User: How does a minibinder grip a surface where oily side chains lie beside acidic and basic ones, given that covering a charge means stripping away its water? My target is a UspA domain-containing protein from Thermoplasmata.

Target sequence: MKILIAYDGSDSSKKAVELVSKIVKSGDEVVLLTVIPAELLSSTFTKMLLPTIDLSSVAKDSSFKERAEETLREAAKKIENKVAKVETVVETGDPADEILVTAKSKACDLIVVGYKGYGREGRFLIGSVTDKVVRHAYCSVMVVR

Starting binder: SLPRMTEKQMGAGHWALRQIFLALPKIEDPAEVARLIASLRSYLDNLEAIAIREGEPGIAESVRDLKRKLAEFDAEFRAANQ

Predicted complex (target, then binder):
């Protein structure tokens, strides 16, 4: 089985990696994917959101891409000795679209995504990325809390 | 005065602020860490308010979770640097 895990360093994505590490078999393959939102390519949006944060101070030797790659390598260590192959992928674009496209291009059998927390007034809230992935996936989707 | 943001912009902002938060333990200069904590808190407060105004309770909850983690980190940071 080939499994794609969408990973952004959130608690739910960390739980997703942990759960998958417990269910995989030695013949399985894992794709760890992080999507850098395309909105961050816009200097106008970045200046609007982060006008006073000096990103050179947090990333003097790294960018968002380098940070994502480091995070994926750390997550891969938790699975790589339990499966036939672990591949780390960093894409830029719309998170839901890139998850779906990457799963298809890598011929994945299962997409694993994290669940967003609840707004308690409405009992169950699914984030827009997770909702789009579940609605449009060509394969099975596992949503991890 | 808080800017209008689309759902995709709010999600991108949340993702970026999380990446900066995750980088905090690797920063050596305590004064720089203190400045980043203050900046992150301010931006997270604003993003939460925007998400509530725009009817995005899922994003608002995710931002609140990150604010709680930042507060925990800040408490540990202050204790270690006193």
């Amino acid at each position: 089985m080939k499994i794609l895990i969408a990973y952004d360093g959130s608690d739910s994505s960390k739980k997703a990696v942990e759960l998958v590490s417990k269910i995989v078999k030695s013949g399985d393959e894992v794709v760890l994917l992080t999507v850098i939102p395309a909105e961050l390519l816009s200097s106008t949006f970045t200046k609007m959101l982060l006008p006073t944060i000096d990103l050179s101070s947090v990333a003097k030797d790294s960018s968002f891409k380098e940070r994502a790659e480091e995070t994926l390598r750390e997550a891969a260590k938790k699975i790589e000795n339990k499966v036939a192959k672990v591949e780390t992928v960093v894409e830029t674009g719309d998170p839901a679209d890139e998850i779906l496209v990457t799963a298809k291009s890598k011929a994945c059998d299962l997409i694993v995504v994290g669940y967003k927390g609840y707004g308690r007034e409405g009992r169950f809230l699914i984030g827009s990325v997770t909702d789009k992935v579940v609605r449009h996936a060509y394969c099975s989707v596992m949503v991890v809390r | 005065s808080l800017p209008r943001m689309t759902e995709k912009q709010m999600g991108a902002g949340h993702w970026a602020l999380r990446q900066i938060f995750l980088a905090l333990p690797k920063i050596e200069d305590p004064a720089e860490v203190a400045r980043l904590i203050a900046s992150l808190r301010s931006y997270l407060d604003n993003l939460e308010a925007i998400a509530i105004r725009e009817g995005e309770p899922g994003i608002a909850e995710s931002v609140r979770d990150l604010k709680r983690k930042l507060a925990e980190f800040d408490a540990e940071f202050r204790a270690a640097n006193q």

Model: It has to match shape and polarity together. This binder has three helices, with helix 1 making most of the contacts. Every structure and outcome here reflects a computed picture of the interface, and none comes from an experiment. Each candidate is compared with the parent sequence, meaning the best design up to that point.

User: What happens with L17Q in binder helix 1 and L36M in helix 2?

Model: Predicted affinity decreases sharply. In the parent sequence, binder L17 rests against target L50, and binder L36 against target V58. The candidate has no reliable bound arrangement, so its contacts are unknown. A polar amide is plausibly a poor partner for leucine, but the methionine may share the blame. Neither change is kept.

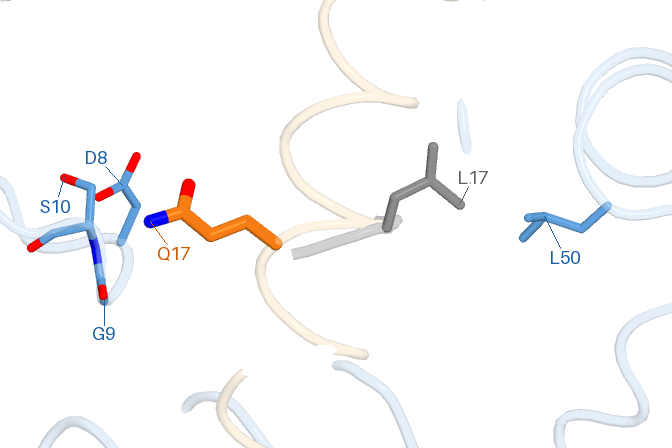
L17Q is overlaid on the earlier design's pose, with the old side chain gray, the new one orange, and target D8, G9, S10 and L50 blue. Here and below, any dashes link polar atoms that lie close in one sampled model; the text counts only contacts that most of the models share.

User: And A12V with W15R, both in helix 1?

Model: This pair is predicted to be very harmful and is dropped. Binder A12 sits among target P37, E39, L40 and F45, while binder W15 lies against target I36, P37, L40 and F64. With the changes, the binder cannot be placed with confidence. Valine may crowd its neighbours, and arginine brings a charge to a nonpolar patch.

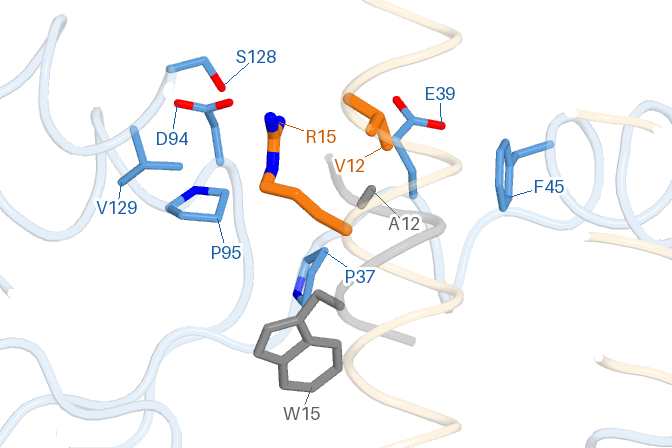
W15R and A12V are shown with target P37, E39, F45 and D94.

User: What about A12Q alone?

Model: Predicted affinity decreases greatly, so alanine stays. No dependable pose remains, and here position 12 alone is responsible. The likely reading is that the space between target P37, E39, L40 and F45 accommodates a methyl group but not glutamine's longer side chain.

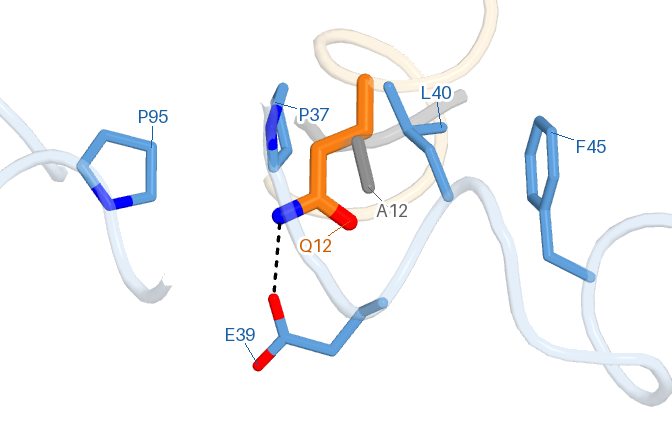
A12Q appears among target P37, E39, L40 and F45.

User: How does Q9W in helix 1 fare alongside G58Y in helix 3?

Model: It is predicted to be strongly harmful, and the parent sequence stands. Binder Q9 leans on target F45, and binder G58 only grazes target L125. The candidate's placement is uncertain. Either large ring could obstruct the approach to the target, but their effects cannot be separated.

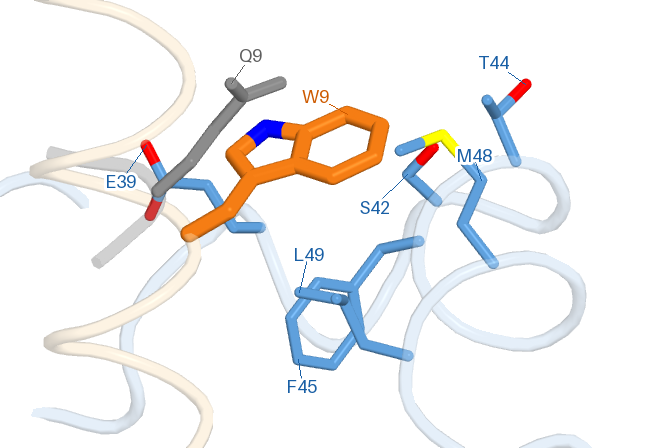
Q9W is drawn with target E39, F45, M48 and L49.

User: What does L22K do in helix 1?

Model: Predicted affinity decreases, and leucine is retained. Binder L22 fits against target G9, whereas lysine merely brushes target D8, G9 and T71. Binder Q19 also loses its hydrogen bond to the target D8 backbone, and binder K26 its salt bridge to target E74. Leucine probably covers the exposed backbone at glycine better than a flexible, charged chain does.

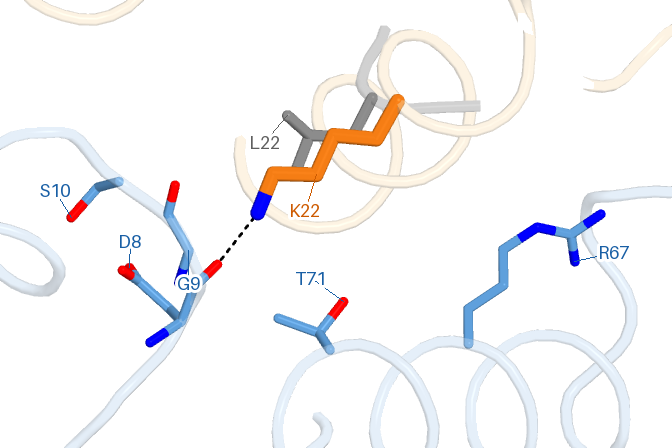
L22K is shown with target D8, G9 and T71.

User: Suppose P3R, in the binder's opening loop, is combined with Q9L?

Model: A large decrease in predicted affinity follows, so both are discarded. Binder P3 contacts target M48, and binder Q9 target F45, but the candidate gives no trustworthy pose for comparison. Losing proline's rigid, nonpolar ring may matter. Position 9 again changes with a partner, so its own role is unresolved.

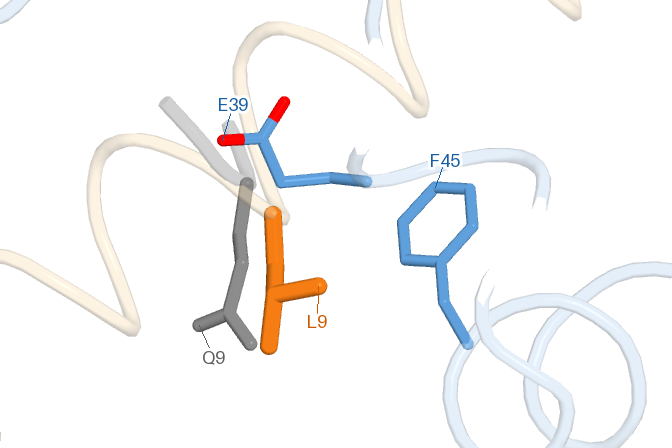
Q9L appears with target E39 and F45.

User: And Q19E in helix 1 with S39Q in helix 2?

Model: Together they are predicted to be harmless, with affinity about unchanged, and the parent sequence stays. Binder E19 still touches target F64 but exchanges the hydrogen bond to the target D8 backbone for a salt bridge with target R67. Binder position 39 trades contact with target I53 for a hydrogen bond to target T52. Gains and losses may simply cancel.

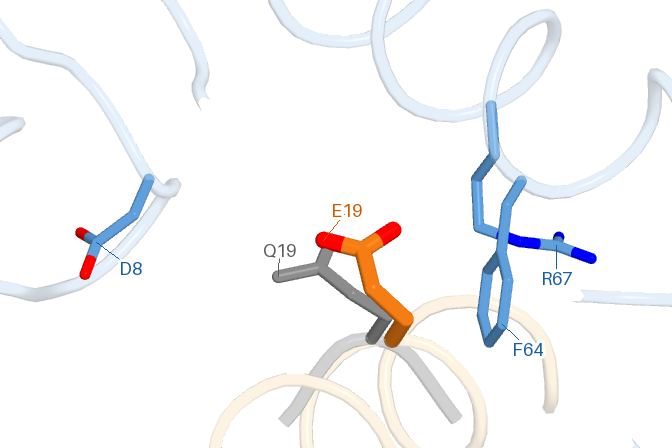
Q19E is drawn with target D8, F64 and R67.

User: What comes of R18K in helix 1?

Model: It is predicted to be harmful and is not adopted. Like arginine, lysine forms a salt bridge with target D8 and touches target S10, so the local contacts do not explain the result. Farther away, binder K8 gains target E39, while binder S39 loses target I53 and binder Y43 loses target L50.

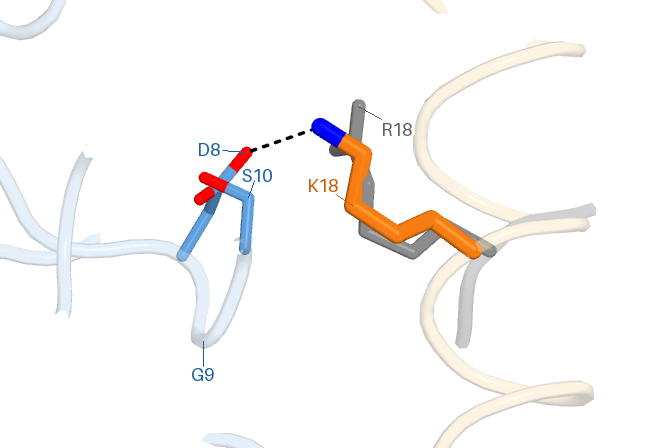
R18K is shown with target D8, G9 and S10.

User: How about K8W and G13M, both in helix 1?

Model: Predicted affinity decreases steeply, and neither is carried forward. Binder W8 lies against target D94 and P95 but gives up lysine's salt bridge to that aspartate. Binder M13 presses on target F45 and L49, which glycine hardly reaches. Binder Y43 loses target L50 and P51, and its hydrogen bond to the target backbone moves from T52 to L49. Covering an acid without a countercharge, or wedging in extra bulk, could outweigh the added contact.

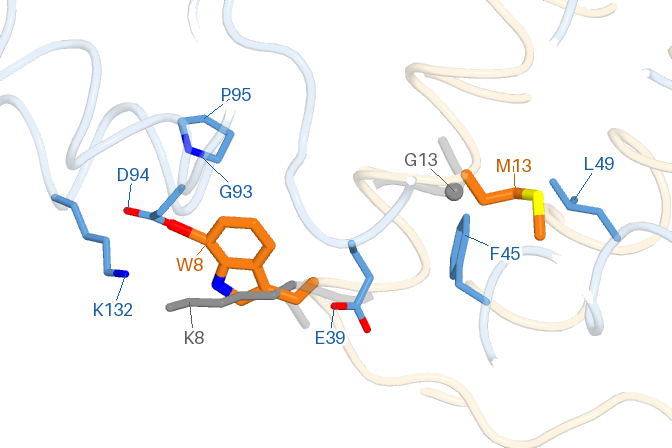
K8W and G13M appear with target F45, L49, D94 and P95.

User: What is the effect of M5V in the opening loop?

Model: The change is predicted to be harmful, so methionine remains. Binder M5 spans target F45 and M48, while valine reaches only F45. That target ring also loses binder A12 and gains binder L47. Methionine's length and flexibility seem to suit this patch better than a short, branched chain.

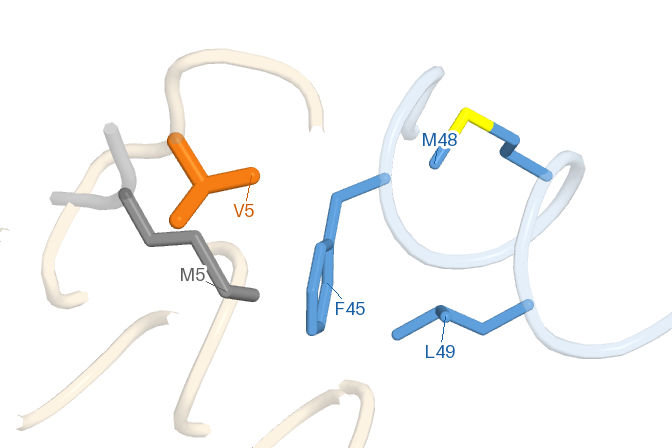
M5V is drawn with target F45, M48 and L49.

User: And Y43P in helix 2?

Model: Predicted affinity increases, and this candidate becomes the parent sequence. Binder Y43 contacts target L50, P51 and I53 and hydrogen bonds to target T52, whereas proline keeps only L50. However, binder S39 gains a backbone hydrogen bond with target T52, and binder L40 now meets target I53. Proline often disrupts helices, but here a smaller residue or a local bend may let its neighbours approach the target loop.

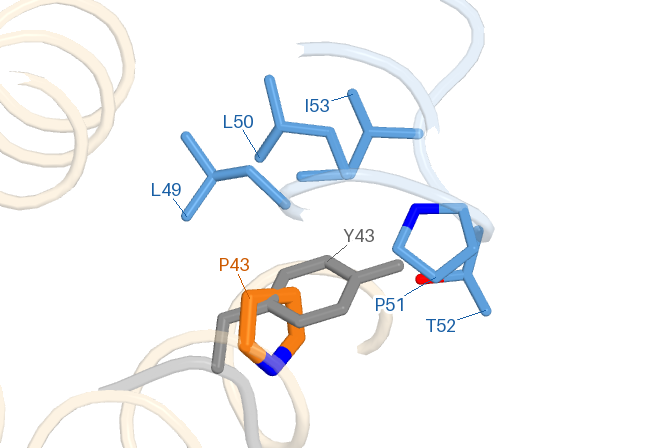
Y43P is shown with target L50, P51, T52 and I53.

User: With that in place, what does E32R do in helix 2?

Model: It is predicted to be harmful, and glutamate is kept. Binder E32 only skims target S57 in this parent sequence, and arginine hydrogen bonds to that residue's backbone. Binder I20 gains target I53 and V58, but binder M5 loses target F45 and binder P43 loses target L50. The new bond may come at the expense of fit elsewhere.

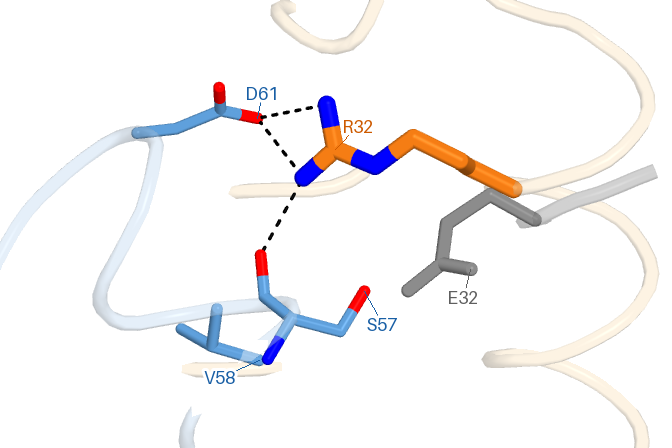
E32R appears with target S57, V58 and D61.

User: What about A12L in helix 1?

Model: Predicted affinity decreases drastically, so alanine stays. Its fit among target P37, E39, L40 and F45 gives way to an unresolved pose. Since nonpolar leucine fares as poorly as polar glutamine, size is the likelier problem, which also agrees with the candidate containing valine.

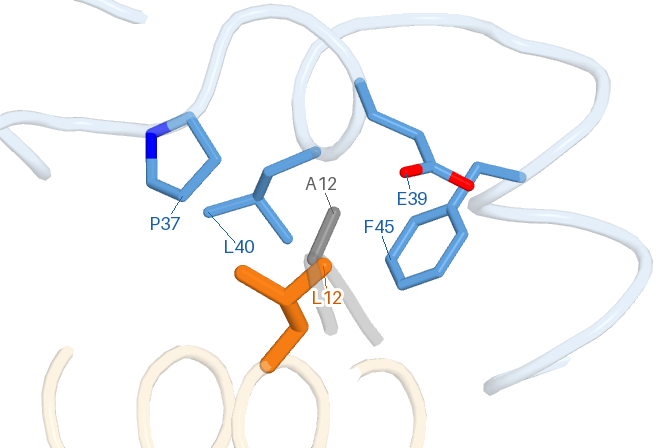
A12L is drawn among target P37, E39, L40 and F45.

User: How do E7S in helix 1 and L36V in helix 2 fare?

Model: The combination is predicted to be harmful and is set aside. Binder E7 hydrogen bonds to target S128, and binder L36 lightly touches target I53 and V58. Neither replacement holds a lasting contact, and binder L40 loses target I53. Both may be too short, though either could dominate the loss.

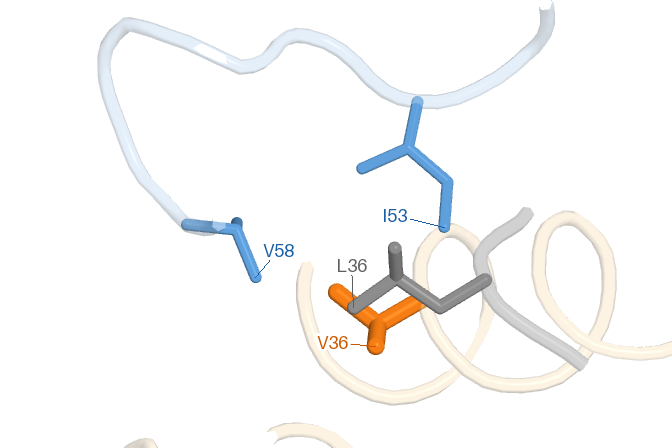
L36V is shown with target I53 and V58.

User: And G13F in helix 1 with P57S in helix 3?

Model: Predicted affinity decreases, leaving the parent sequence as it is. Binder F13 engages target F45 and L49, which glycine scarcely meets, but binder M5 loses target F45, and binder L17 and I20 lose target L50. Binder P57 rests on target Y118, whereas serine just grazes target G119 and L125. New contacts, including binder I20 with target L55 and V58, apparently fail to compensate. As with methionine, bulk at position 13 may displace neighbours.

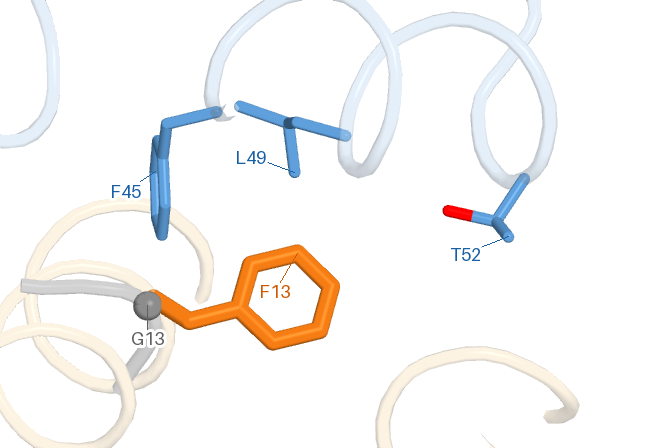
G13F appears with target F45, L49 and T52.

User: What happens with R18Y and K26D in helix 1?

Model: The pair is predicted to be helpful, and both changes are kept. Binder Y18 retains contact with target S10, giving up arginine's salt bridge and backbone hydrogen bond with target D8 but also its repulsion from target K116. Binder K26 pairs with target E70 and E74 while sitting near positive target R67. Aspartate instead pairs with R67 and sits near negative E74.

Binder I20 gains target I53 and L55, and binder A23 gains target V58, although binder S39 loses its bond to target T52 and binder P43 its contact with target L50. Better charge matching and closer nonpolar contact may explain the gain, but neither change can take the credit alone.

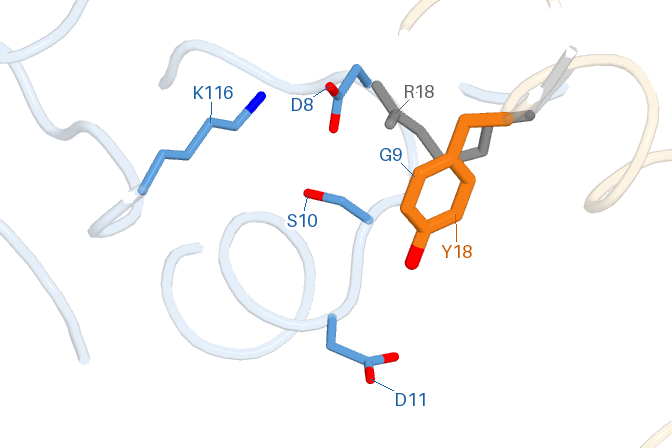
R18Y is drawn with target D8, S10 and K116.

User: Which design is best overall?

Model: The one carrying R18Y, K26D and Y43P, whose predicted affinity is far above the starting binder's and whose interface is modelled with confidence.

Its sequence: SLPRMTEKQMGAGHWALYQIFLALPDIEDPAEVARLIASLRSPLDNLEAIAIREGEPGIAESVRDLKRKLAEFDAEFRAANQ

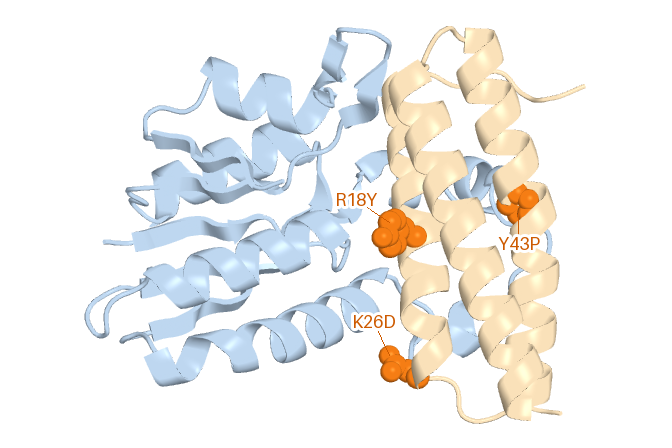
The whole complex shows the target in pale blue and the binder in pale orange, with side chains that differ from the start as orange spheres.

User: So what does this target want from a binder?

Model: The predictions favor a largely nonpolar face on helix 1. Binder A12, W15 and A16 cover the patch formed by target I36, P37, L40, F45 and F64, with the clearest evidence for a tiny side chain at position 12. A long, flexible binder M5 spans target F45 and M48, and binder L22 covers target G9. Aliphatic binder L17, I20, A23 and L40 meet the target stretch from L50 to V58.

Around that core, the favored design pairs binder K8 with target D94, binder D26 with target R67, and binder K69 with target D11, while binder E7 and Q19 supply hydrogen bonds. Tyrosine at binder position 18 is supported only together with D26. Proline is preferred to tyrosine at position 43, perhaps indirectly, since it ends up without a steady target contact.

The predictions argue against enlarging binder position 12, shortening M5, or introducing lysine at 18 or 22 or arginine at 32. Less certainly, because the changes come in pairs, they disfavor bulk at 13, polar residues at 15 and 17, and replacing E7, K8 or Q9. An added contact appears worthwhile only when the rest of the interface still fits.